Mutating a minibinder against a DNA repair methyltransferase

The target is methylated-DNA--[protein]-cysteine S-methyltransferase from Actinomycetes.

Target sequence: MGSDSTTSPGSSATAESLMLRAIEETLPGGTVTAFVDDDEVLRAAGFGPIGHVAERLLTGPSAGWQWVEYAGAHPVRDAAAAYRDGDHRALDRYPVSQPGTELMQSTWRALRQVTPGAPVSYAELARIAGAPRAVRAVASACARNRIAPFVPCHRAIKTGGGLGGYAYGLAVKEALLRAETT

Starting binder sequence: MLSKEEKEEIVQRAFEKSEKSAEKLVSLFEFIKNLTWSEEDKLQYLIDQVKDFLSKLFEEEFPEASDDEIDELYDKAVERARKRIKEYLKSLQ

All structures and binding effects here come from computation rather than measurement.

1. Q: What do Glu59Gln and Pro63Lys do to the starting binder? Glu59, in helix 3, lies against target Ala131, Pro132 and Arg133 and hydrogen-bonds to the backbone of Arg133 and Ala134. Pro63, in the following loop, grazes Arg133. A: The pair is expected to enhance affinity and becomes the running best. Gln59 keeps only the Ala131 and Arg133 contacts, Lys63 remains peripheral, and binder Glu61 gains a backbone hydrogen bond to Arg133. That bond may help, but neither mutation can be credited alone.

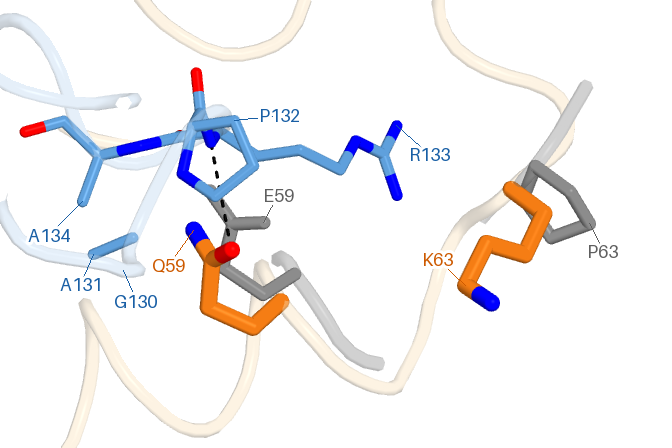
Glu59Gln and Pro63Lys beside target Gly130 to Ala134, with old side chains in gray, new ones in orange and target residues in blue. These views use one predicted model apiece and draw its polar contacts as dashes; some don't hold up in repeat predictions, and the text doesn't count them.

2. Q: Binder Lys51, in helix 3, hydrogen-bonds to target Ser140. How does Lys51Met fare? A: It is expected to enhance affinity and is carried forward. Met51 rests on target Ala137, while the Ser140 bond and binder Gln59's bond to the Arg133 backbone disappear. A neutral, hydrophobic side chain probably suits this alanine surface better than a positive charge near target Arg136 and Arg144.

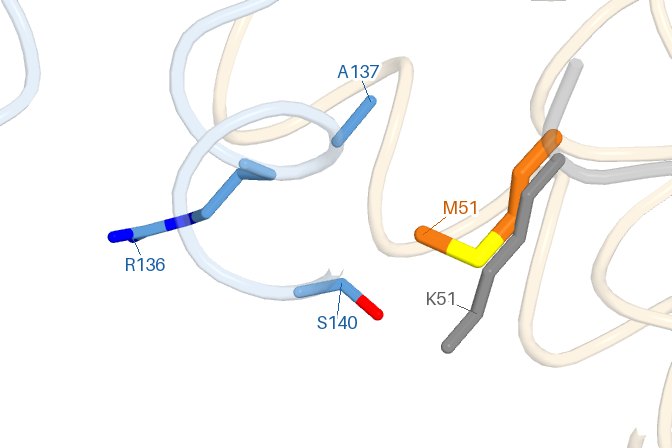
Lys51Met with target Arg136, Ala137 and Ser140.

3. Q: In binder helix 3, Asp41 touches target Gly60 and hydrogen-bonds to its backbone, while Gln44 lies against target Arg144. What follows from Asp41Glu with Gln44Ser? A: This design is expected to reduce affinity sharply and is dropped. Glu41 keeps the hydrogen bond without the close packing, and Ser44 trades packing for a hydrogen bond to Arg144. Snug fit may matter more here than an extra polar bond.

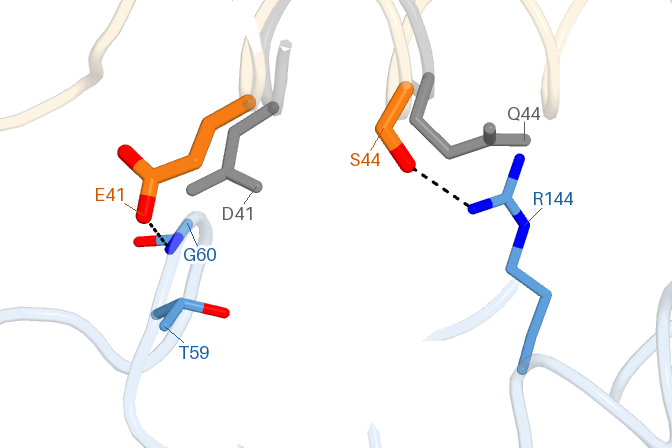
Asp41Glu and Gln44Ser with target Thr59, Gly60 and Arg144.

4. Q: What if Asp41Glu, beside target Gly60, is paired with Asp52His? Binder Asp52, in helix 3, touches target Thr101, hydrogen-bonds to the Leu103 backbone and sits near the like-charged Glu102. A: The pair is expected to reduce affinity greatly, so the running best stands. No reliable bound arrangement emerges. Both designs containing Glu41 fare badly, which casts suspicion on it, although neither tests it alone.

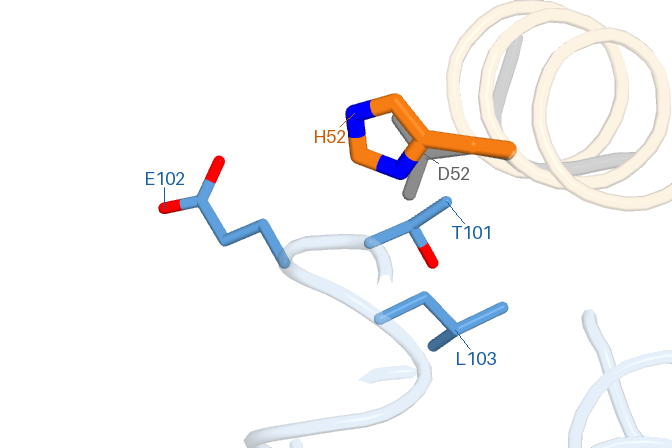
Asp52His with target Thr101, Glu102 and Leu103.

5. Q: Binder Asp52 bonds to the target's Leu103 backbone, and Lys56, one turn along, forms a salt bridge with target Glu102. What happens with Asp52Tyr and Lys56Arg? A: This combination is expected to reduce affinity substantially and is discarded. Its placement on the target is too uncertain to assign contacts. Arginine preserves the charge, so the bulky tyrosine, unable to mimic aspartate's backbone bond, is a plausible but unproven cause.

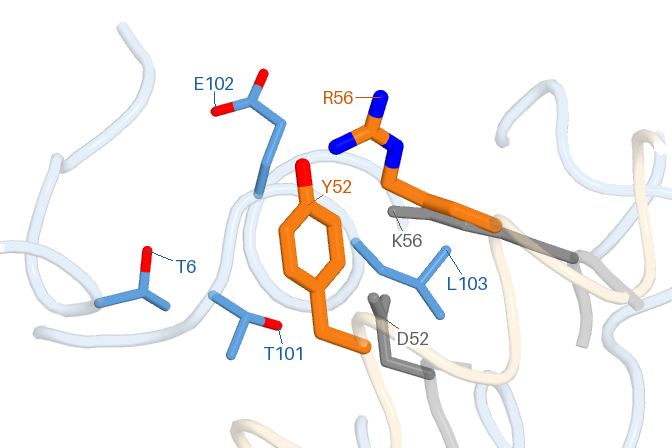
Asp52Tyr and Lys56Arg with target Thr101, Glu102 and Leu103.

6. Q: In the binder loop after helix 3, Lys63 sits near the like-charged target Arg133, and Ala65 hydrogen-bonds to that arginine through its backbone. What do Lys63Trp and Ala65Gln bring? A: They are expected to reduce affinity steeply and are not kept. The binder finds no dependable docking position, leaving no contacts to explain the loss. Larger side chains might disturb the loop's shape.

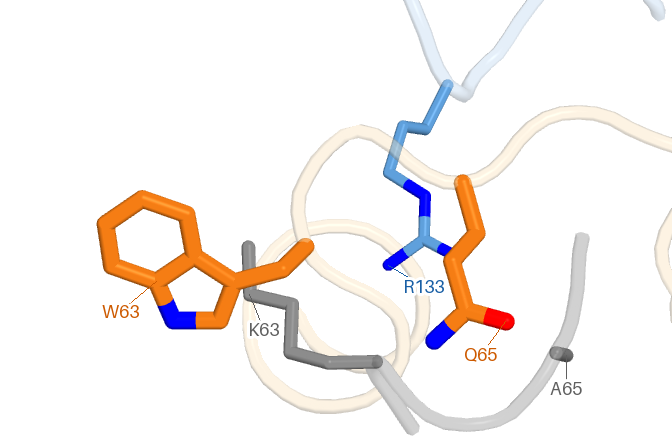
Lys63Trp and Ala65Gln near target Arg133, with the variant laid onto the earlier design's pose.

7. Q: Binder Glu19, in helix 1, has no lasting target contact, while Tyr74, in helix 4, lies against target Arg136 and Ala137. How do Glu19Leu and Tyr74Phe compare with the running best? A: Together they are expected to enhance affinity, and both are carried forward. Phe74 settles on Ala134 and Ala137, and binder Ser55 now touches target Leu103, although binder Ala65 and Asp71 lose their contacts with Arg133 and Arg136, respectively. A ring without a hydroxyl probably suits the two alanines. Leu19 makes no steady contact but could contribute through the binder's fold.

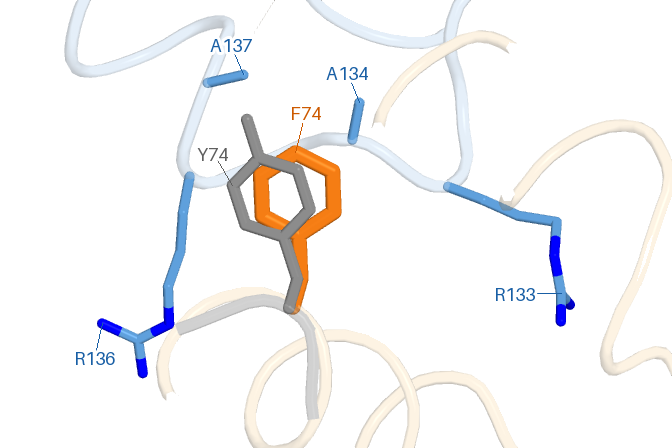
Tyr74Phe with target Arg133, Ala134, Arg136 and Ala137.

8. Q: What is the effect of Tyr45Val with Ile70Glu? Binder Tyr45, in helix 3, makes no consistent target contact, and Ile70, in helix 4, leans on target Arg133. A: The design is expected to reduce affinity markedly and is set aside. Val45 reaches target Pro61 and Glu70 adds a salt bridge to Arg133, but the binder's Ser55 and Phe74 lose touch with Leu103 and Ala134, respectively. The charge pair may not repay the loss of hydrophobic side-chain bulk.

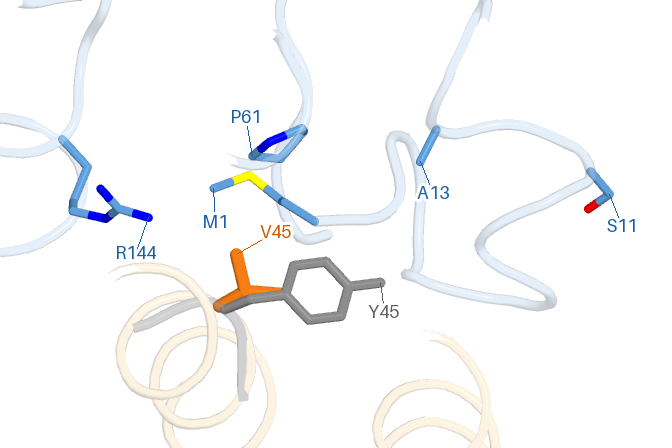
Tyr45Val with target Ala13, Pro61 and Arg144.

9. Q: Binder Trp37, in the loop before helix 3, covers target Ala13, Gly60 and Pro61 and hydrogen-bonds to the Gly60 backbone. Phe74 covers target Ala134 and Ala137. What comes of Trp37Gln and Phe74Tyr? A: These mutations are expected to reduce affinity strongly, and the running best stays. Gln37 only brushes Gly60, Tyr74 keeps just Ala137, and the binder's contacts with Arg133 rearrange. Since earlier running bests carry Tyr74, losing tryptophan's broad surface is probably the greater cost.

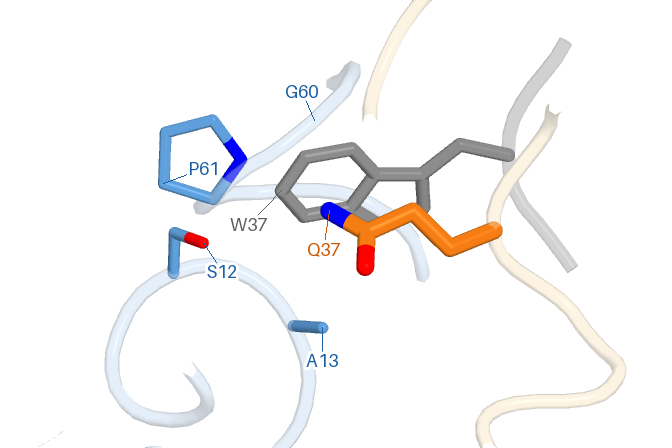
Trp37Gln with target Ser12, Ala13, Gly60 and Pro61.

10. Q: Binder Asp52 contacts target Thr101 and the Leu103 backbone, and Gln59 rests on target Arg133. How do Asp52Glu and Gln59Lys fare? A: They are expected to reduce affinity and are left behind. Glu52 adds hydrogen bonds to Thr101 and the Glu102 backbone, but binder Ser55 leaves Leu103, and Lys59 only skims Gly130 and Arg133. The longer acid may shift the helix, or the lysine may be repelled by Arg133.

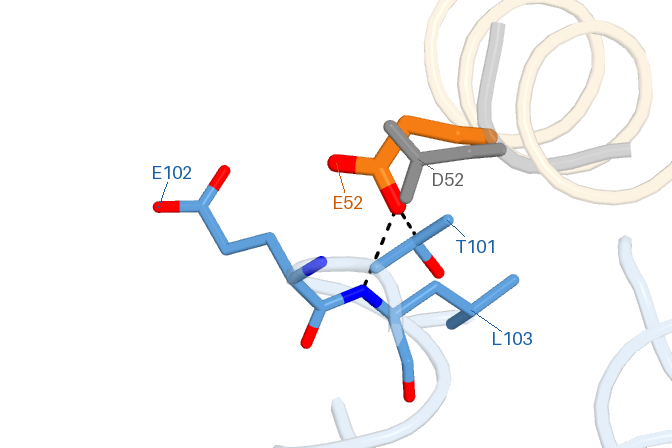
Asp52Glu with target Thr101, Glu102 and Leu103.

11. Q: In binder helix 3, Asp48 touches target Met104 and forms a salt bridge with Arg144, while Gln59 meets target Arg133. What do Asp48Gln and Gln59Tyr do? A: The pair is expected to reduce affinity severely and is rejected. No trustworthy complex is predicted. Glutamine cannot form the salt bridge, a likely cost, though tyrosine's bulk at position 59 could also interfere.

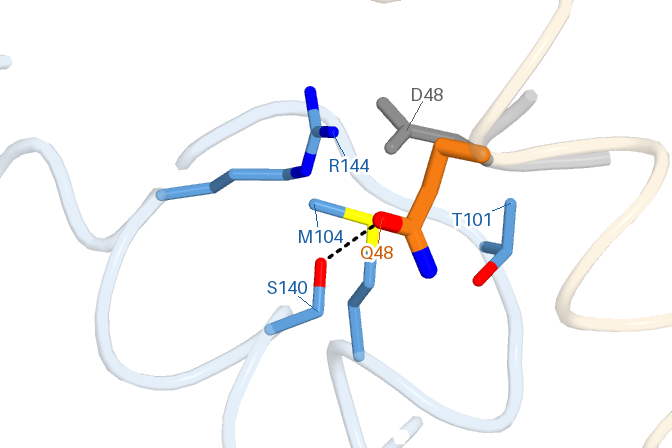
Asp48Gln with target Thr101, Met104, Ser140 and Arg144.

12. Q: Binder Tyr45 has no stable target contact, and Phe74 sits on target Ala134 and Ala137. What results from Tyr45Phe with Phe74Glu? A: This design is expected to reduce affinity by a wide margin and goes no further. Phe45 also lacks steady contact, while Glu74 makes only glancing contact with Arg133, Ala134, Arg136 and Ala137. Despite the flanking arginines, this patch seems to need a hydrophobic ring more than a negative charge.

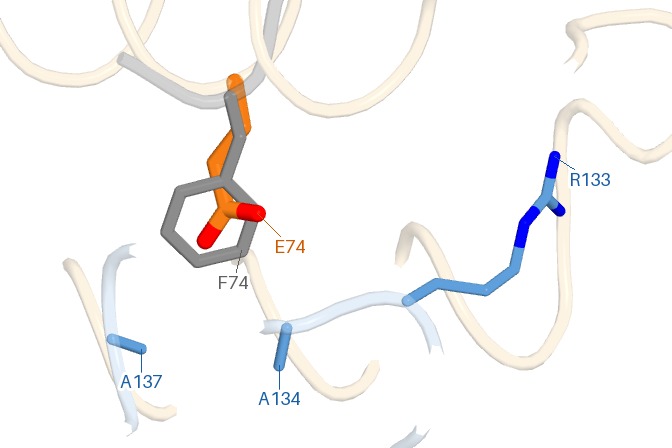
Phe74Glu with target Arg133, Ala134 and Ala137.

13. Q: Binder Phe31, in helix 2, touches target Thr14, and Ile70 lies along target Arg133. What about Phe31Ala and Ile70Asp? A: They are expected to reduce affinity heavily, leaving the running best unchanged. Ala31 loses Thr14, Asp70 forms a salt bridge with Arg133, and binder Ser55 slips off Leu103. Again an acid at position 70 accompanies a large loss, although removing the Phe31 ring could equally be responsible.

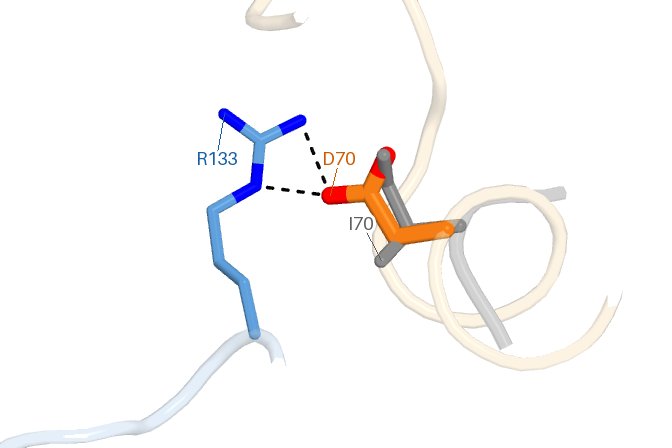
Ile70Asp with target Arg133.

14. Q: Binder Asp52 bonds to the target's Leu103 backbone while sitting near the negative Glu102. What does Asp52Gln do alone? A: It is expected to reduce affinity and is not adopted. Gln52 removes the like-charge pairing and hydrogen-bonds to Thr101 and the backbone of Glu102 and Leu103. However, binder Lys56 loses its salt bridge to Glu102, and Ser55 loses Leu103. As with glutamate, the extra length may displace neighboring contacts.

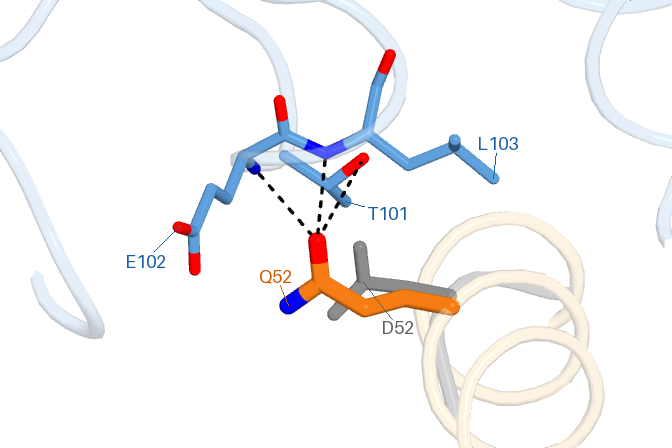
Asp52Gln with target Thr101, Glu102 and Leu103.

15. Q: Binder Phe62, in the loop after helix 3, hydrogen-bonds through its backbone to target Arg133, while Lys76, in helix 4, has no persistent target contact. What do Phe62Tyr and Lys76Glu change? A: They are expected to leave affinity about the same, so the running best remains. Tyr62 keeps the bond, Glu76 makes no steady contact, and binder Glu61 and Ala65 add backbone bonds to Arg133. Neither side chain appears central to the interface.

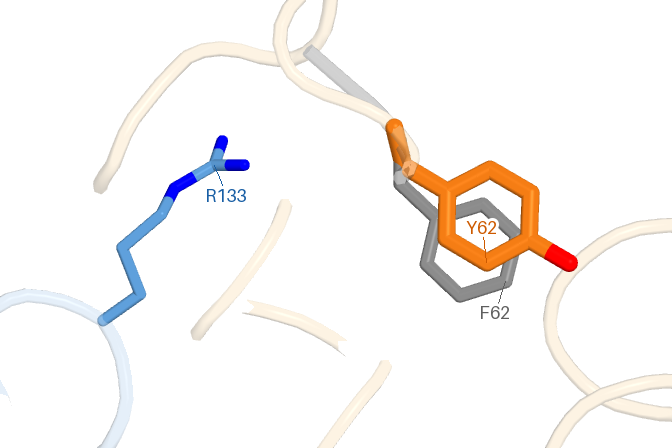
Phe62Tyr with target Arg133.

The overall best is design 7, carrying Glu19Leu, Lys51Met, Glu59Gln, Pro63Lys and Tyr74Phe. It is expected to enhance affinity greatly over the start, and its interface is predicted with confidence.

Final binder sequence: MLSKEEKEEIVQRAFEKSLKSAEKLVSLFEFIKNLTWSEEDKLQYLIDQVMDFLSKLFQEEFKEASDDEIDELFDKAVERARKRIKEYLKSLQ

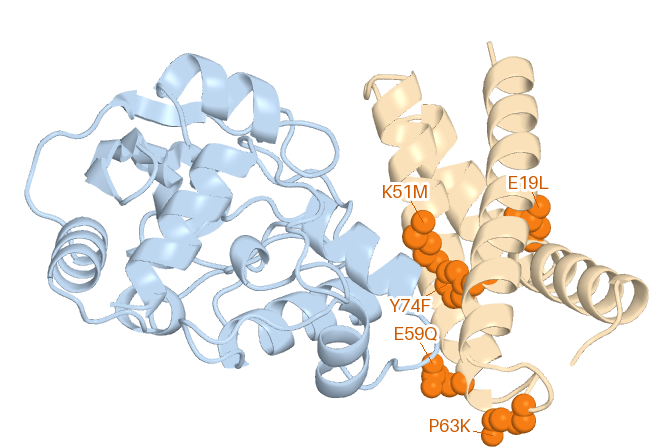
The final complex, with the target pale blue, the binder pale orange and side chains that differ from the start as orange spheres.

The predictions favor hydrophobic cover on the target's small residues: binder Met51 and Phe74 over Ala137 and its neighbors, Trp37 over Ala13, Gly60 and Pro61, and Phe31 against Thr14. Along binder helix 3, they favor short acids, with Asp41 at the target's Gly60 backbone, Asp48 at Arg144 and Asp52 at the Leu103 backbone, supported by Gln44 on Arg144 and Lys56 paired with Glu102. Target Arg133 is best met by neutral Gln59, hydrophobic Ile70 and the binder's backbone.

The predictions disfavor longer or bulkier side chains at binder positions 41 and 52, charge at 51 and 74, acids at 70, and loss of the rings at 31 and 37. Only Lys51Met and Asp52Gln are tested alone, so the other preferences are less certain. Across these designs, added hydrogen bonds and salt bridges do not make up for lost packing in the predicted affinity.